The starting design is a helical minibinder of 77 residues, and its target is the chemotaxis protein CheW from Spirochaetota.

Target: MEITKRKALTGARYLSFVLDQEEYCIEILKIKEIMAMAAVTPIPQTPDFLKGVLNLRGQIIPVIDLRLKFHMPELAYTDRTIIVIVELLLDGEKTLMGLVVDSIKEVVNIPEEKVTKMPYVNSKVKSEFIQGIAESGDGIKIVLDITEVLTEDEFVLLKDLHSAR

Starting design: EEEEEIEEEEEEIHEAFMEVYVKFILYRQEKDKKKKKKILKEVKKKMKKLIKKAREYMDEGDREYIESQANYMLSQQ

The binder's first helix lies across CheW, with Met18 and Val22 against hydrophobic side chains, while Tyr65 reaches in from the third helix. All structures and binding outcomes here are computed predictions, not experimental results. Each step changes the parent, meaning the best binder so far. Changes lie in the first helix unless noted.

## Step 1

Problem: Glu11 touches target Ile3 and Leu29, and Glu15 touches target Arg13, Ile28 and Leu29. What do Glu11Lys and Glu15Gln do?

Solution: By the model, binding becomes less likely. Both retain only target Leu29, Lys11 faintly. Acids may better suit this partly basic surface.

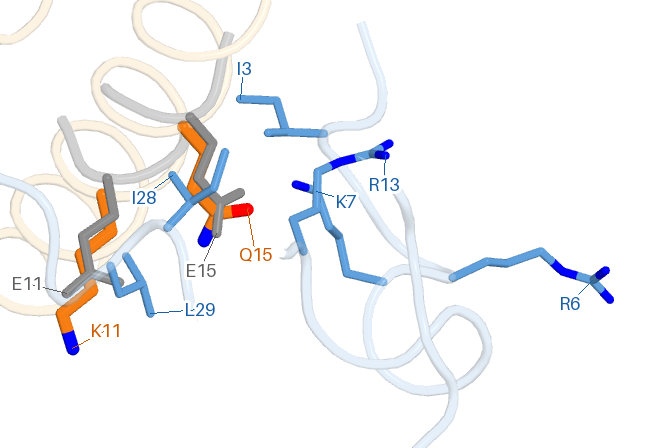
Glu15Gln and Glu11Lys, with old side chains gray, new ones orange, and target residues including Arg13 and Leu29 blue. These views use one predicted model apiece and draw its polar contacts as dashes; a bond that most other predictions lack is treated as absent in the text.

## Step 2

Problem: Glu4 hydrogen-bonds to target Met1's backbone, and Glu8 grazes target Ile3 and Arg6. What about Glu4Leu with Glu8Met?

Solution: Predicted binding is about unchanged, and the parent stays. Neither replacement holds a contact, suggesting the old ones are dispensable.

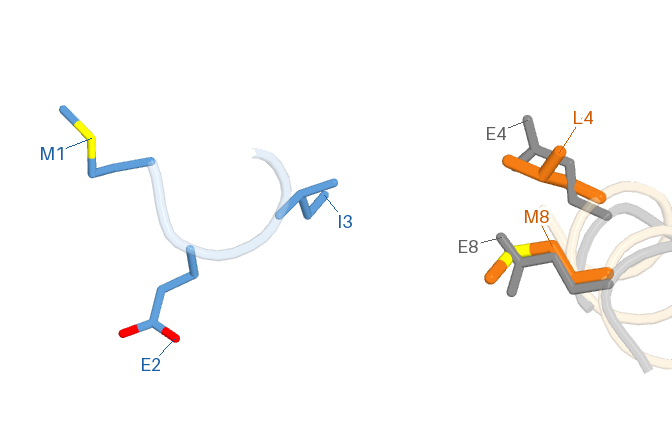
Glu8Met and Glu4Leu with target Met1 and Ile3.

## Step 3

Problem: Glu4 meets target Met1, Glu15 target Arg13, and Glu19 target Val107. How do Glu4Leu, Glu15Arg and Glu19Trp fare?

Solution: The model finds binding much less likely and cannot place the binder reliably. Repulsion between Arg15 and target Arg13 may contribute.

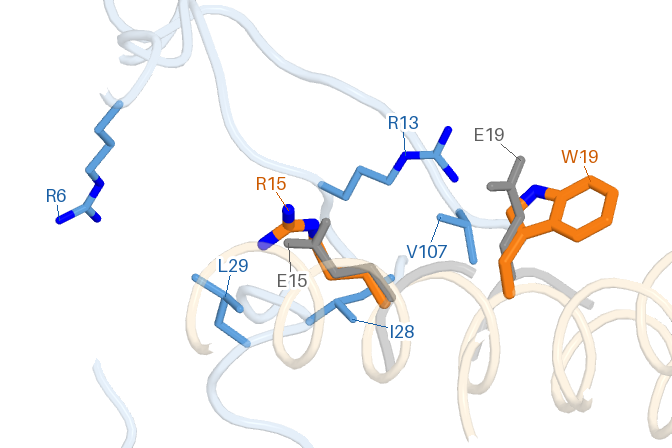
Glu15Arg and Glu19Trp with target Arg13 and Val107.

## Step 4

Problem: His14 hydrogen-bonds to the target backbone at Ile28 and Ile31, Glu8 grazes target Arg6, and Glu15 meets target Leu29. What follows Glu8Ile, His14Glu and Glu15Asn?

Solution: This variant is less likely to bind, by the model. Ile8 gains contact with target Arg6, but Glu14 disengages and Asn15 keeps only target Arg13. Losing histidine's bonds plausibly hurts.

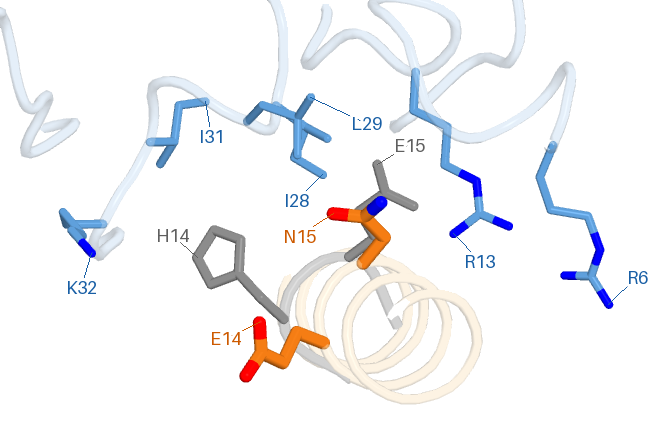
Glu15Asn and His14Glu with target Arg13, Ile28 and Ile31.

## Step 5

Problem: Leu26 brushes target Ile104 and Lys105, while third-helix Gln76 has no steady contact. Do Leu26His and Gln76Glu matter?

Solution: Modelled binding is about as likely, so neither is kept. His26 hydrogen-bonds to target Lys105's backbone, perhaps merely replacing a bond to water.

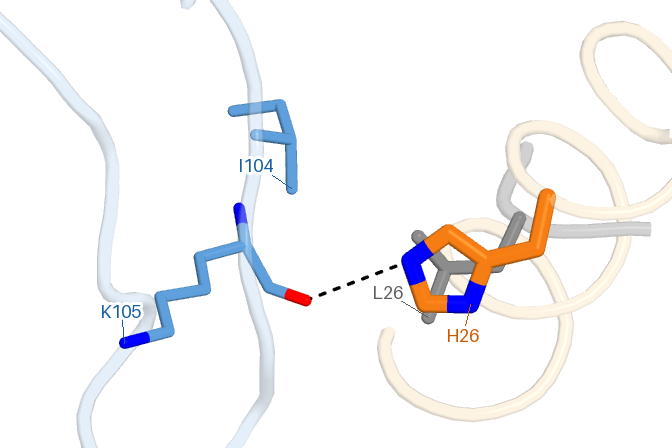
Leu26His with target Ile104 and Lys105.

## Step 6

Problem: Met18 rests against target Ile28 and Ile34, and Tyr65 hydrogen-bonds to target Glu33. What comes of Met18Glu and Tyr65Arg?

Solution: The predicted chance of binding falls sharply. Glu18 hardly engages, and Arg65 approaches target Arg57. Lost hydrophobic packing and charge repulsion could both contribute.

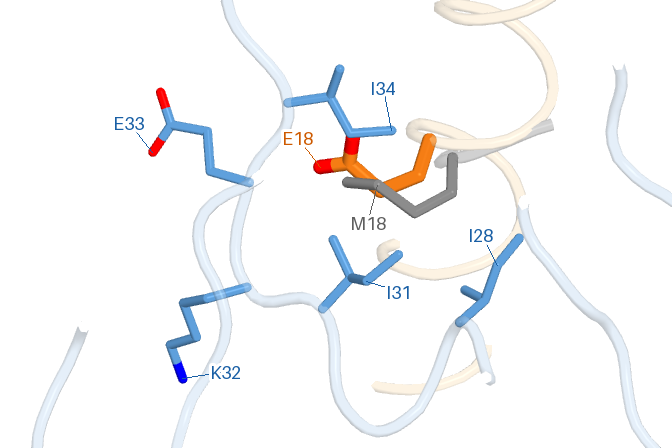
Met18Glu with target Ile28 and Ile34.

## Step 7

Problem: Glu11 touches target Leu29, Glu19 touches target Val107, and Glu12 lacks a partner. What about Glu11Lys, Glu12Asp and Glu19Leu?

Solution: Binding is far less likely in the model, with no dependable placement. Removing acids near target Lys7 and Arg13 may be responsible.

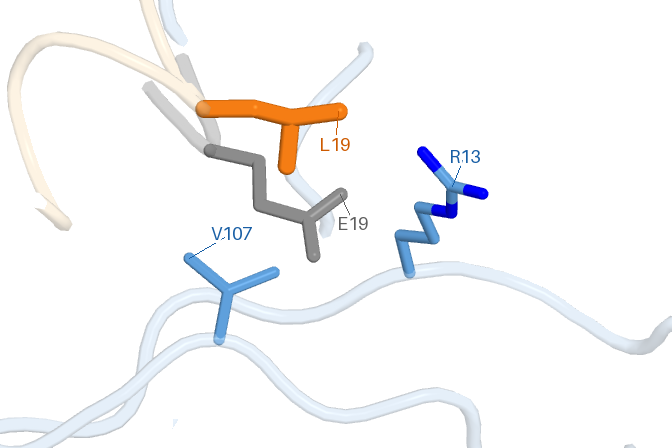
Glu19Leu with target Arg13 and Val107.

## Step 8

Problem: Glu8 grazes target Ile3, Glu15 meets target Arg13, and Tyr65 bonds to target Glu33. How do Glu8Ala, Glu15Leu and Tyr65Phe compare?

Solution: They make binding less likely, by the model. Leu15 still touches target Arg13, but Phe65 loses contact, possibly for want of tyrosine's hydroxyl.

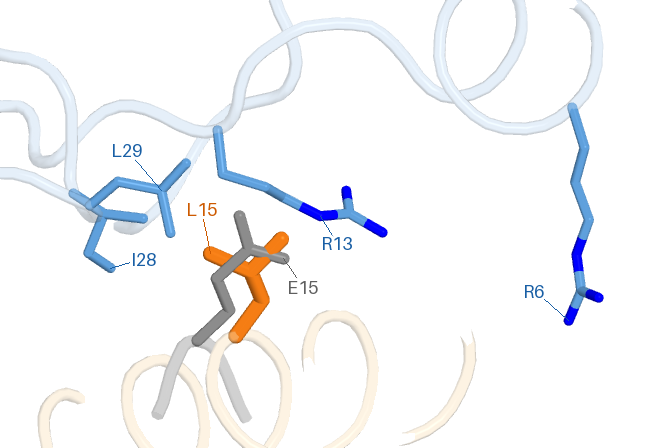
Glu15Leu with target Arg13 and Ile28.

## Step 9

Problem: Gln29 hydrogen-bonds to target Arg80, while Glu12 is unengaged. What do Glu12Asp and Gln29Met bring?

Solution: The model rates binding much less likely. Asp12 skims target Lys7, and Met29 touches target Arg80 without bonding. A polar amide may suit that arginine better.

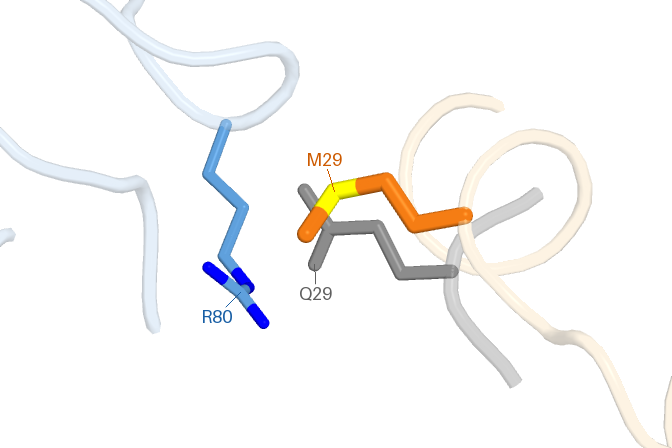
Gln29Met with target Arg80.

## Step 10

Problem: Met18, Gln29 and Tyr65 meet target Ile34, Arg80 and Glu33, respectively. What follows Met18Ala, Gln29Arg and Tyr65Phe?

Solution: Binding is predicted to be far less likely, and no trustworthy arrangement emerges. Lost bulk, added positive charge and the missing hydroxyl are all suspects.

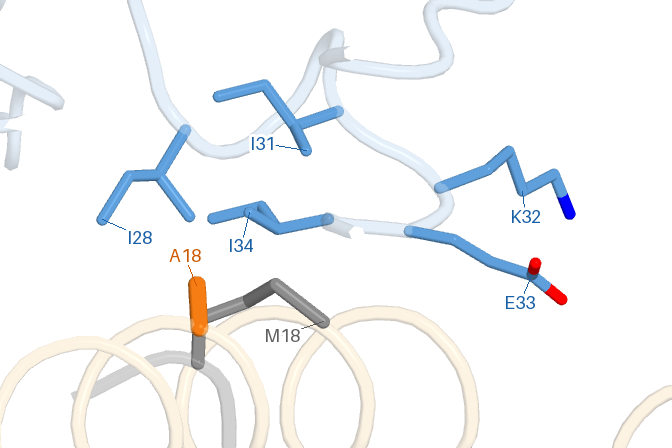
Met18Ala with target Ile28 and Ile34.

## Step 11

Problem: Glu11 lies against target Ile3 and Leu29, and Gln29 against target Arg80. What about Glu11Trp with Gln29Ala?

Solution: By the model, this design is much less likely to bind. Its placement is uncertain, perhaps because two widely separated polar side chains disappear together.

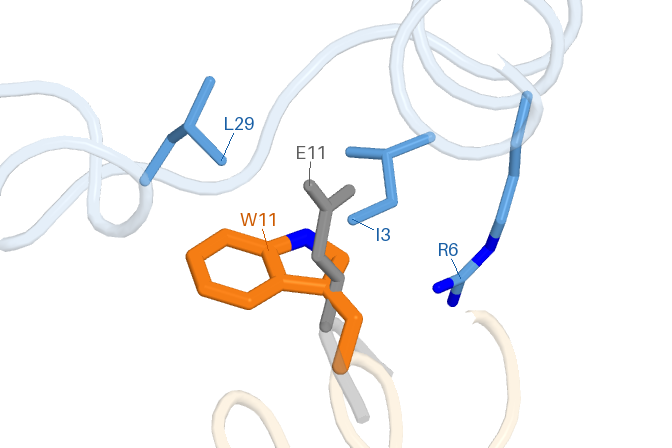
Glu11Trp with target Ile3 and Leu29.

## Step 12

Problem: Glu11 touches target Leu29, Glu12 is unengaged, and Gln29 bonds to target Arg80. How do Glu11Gln, Glu12Lys and Gln29Arg fare?

Solution: The modelled likelihood of binding drops steeply. Arg29 bonds to target Arg80's backbone but brings like charges together, and Glu15 leaves target Arg13 and Ile28. The added positive charge probably fits poorly here.

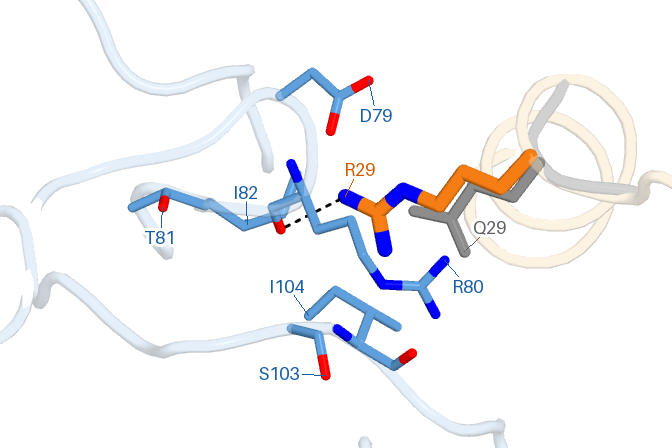
Gln29Arg with target Asp79 and Arg80.

## Step 13

Problem: Glu11 and His14 touch target Leu29, and Gln29 meets target Arg80. What do Glu11Trp, His14Tyr and Gln29Asp do?

Solution: Binding becomes far less likely, by the model, which settles on no clear complex. The larger rings may not fit, and aspartate may be too short.

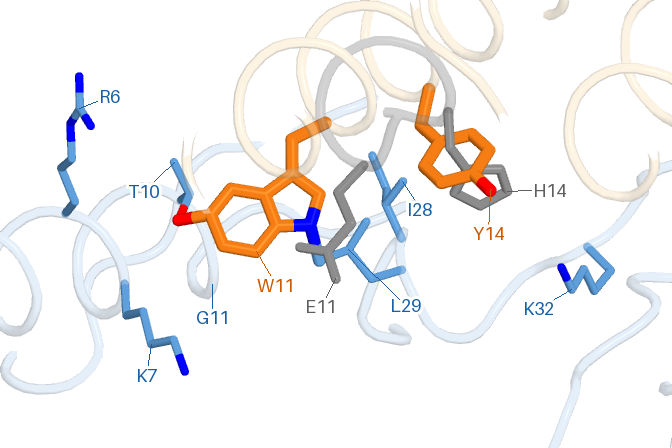
His14Tyr and Glu11Trp with target Lys7, Ile28 and Leu29.

## Step 14

Problem: Glu12 has no steady partner, and Glu19 touches target Val107. What comes of Glu12Asp with Glu19Ser?

Solution: The model makes binding less likely. Ser19 keeps that contact, but His14 loses its bond to target Ile28. Removing an acid near target Arg13 may matter.

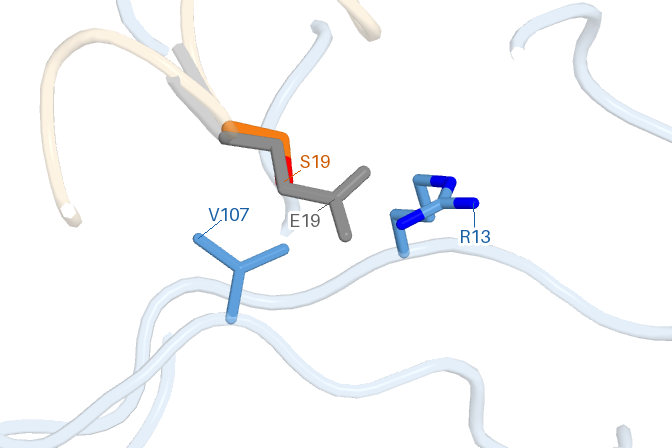
Glu19Ser with target Arg13 and Val107.

## Step 15

Problem: Val22 sits against target Ile104, Glu106 and Val107, Glu4 bonds to target Met1, and Glu8 grazes target Ile3. What about Glu4Gln, Glu8Asp and Val22Asp?

Solution: Predicted binding is much less likely, with no reliable fit. Burying aspartate's charge among hydrophobic residues is the likeliest cause.

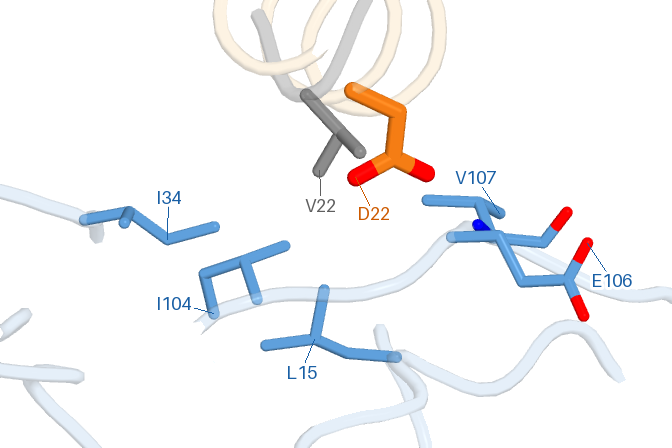
Val22Asp, overlaid on the parent's pose, with target Ile104 and Val107.

## Step 16

Problem: Neither Glu1, in the terminal loop, nor third-helix Gln69 steadily touches CheW. Do Glu1Gly and Gln69Ile matter?

Solution: The variant is more likely to bind, by the model, and becomes the parent. Neither replacement engages CheW, though Tyr65 shifts its bond from target Glu33 to target Ile34's backbone. The contacts leave the gain unexplained.

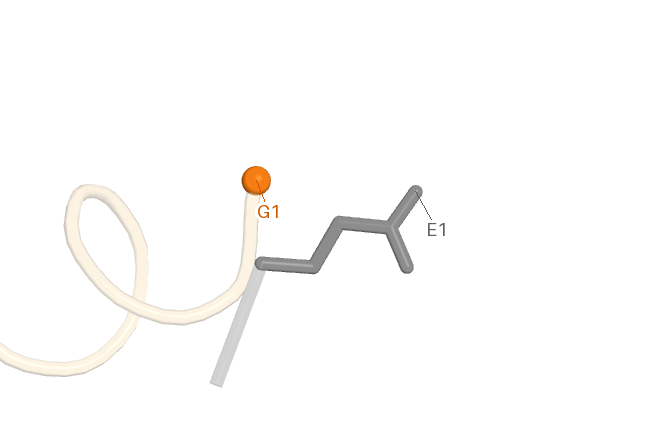
Glu1Gly, with no target residue close enough to draw.

## Step 17

Problem: Met18 touches target Ile28, Glu33 and Ile34, Tyr21 touches target Ile34, and second-helix Ile51 is unengaged. What follows Met18Ile, Tyr21Gln and Ile51Leu?

Solution: The model finds binding more likely, and all three carry forward. Ile18 meets target Ile28, Ile31 and Ile34, Gln21 bonds to target Ile34's backbone, and Ile25 reaches target Ile82. Branched isoleucine and slimmer glutamine may seat the helix better.

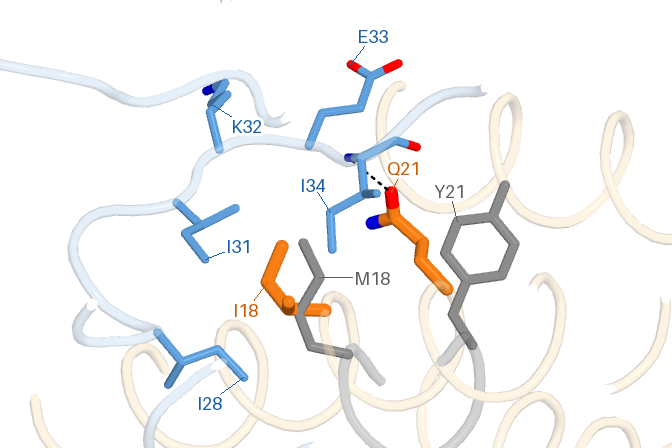
Met18Ile and Tyr21Gln with target Ile28, Ile31 and Ile34.

## Step 18

Problem: Glu8 and Ile13 lack steady contacts in this parent, and Leu26 brushes target Ile104 and Lys105. How do Glu8Arg, Ile13Val and Leu26Phe fare?

Solution: Binding is predicted to be more likely, and all are kept. Phe26 rests on target Ile104, and Arg8 on target Ile3 and Arg6. Added packing may outweigh repulsion from that arginine and the loss of Gln29's hydrogen bond.

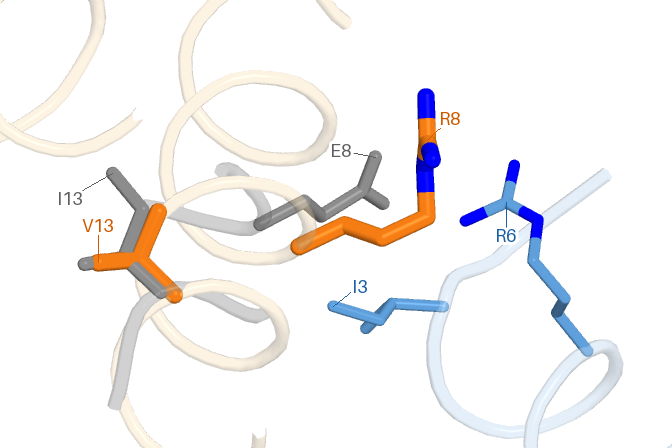
Glu8Arg and Ile13Val with target Ile3 and Arg6.

## What CheW wants

The best design combines steps 16, 17 and 18 and, by the model, is far more likely to bind than the start.

Final design: GEEEEIEREEEEVHEAFIEVQVKFIFYRQEKDKKKKKKILKEVKKKMKKLLKKAREYMDEGDREYIESIANYMLSQQ

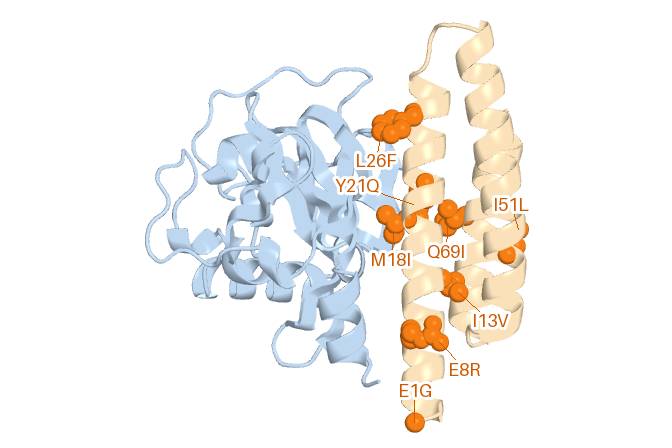
The final complex, with CheW pale blue, the binder pale orange and changed side chains as orange spheres.

The predictions favor a first helix with a hydrophobic center: Ile18, Val22, Ile25 and Phe26 against the target's isoleucines and Val107. His14 and Gln21 supply hydrogen bonds to the target backbone, and Tyr65 supplies one to target Glu33. Glutamates suit binder positions 11, 15 and 19, with Glu11 and Glu19 forming salt bridges to target Lys7 and Arg13. Neutral Gln29 is preferred beside target Arg80.

Because changes come in groups, individual preferences remain inferences. The predictions argue against acids at binder positions 18 or 22, shrinking position 18 to alanine, removing those three glutamates, and replacing His14, Gln29 or Tyr65.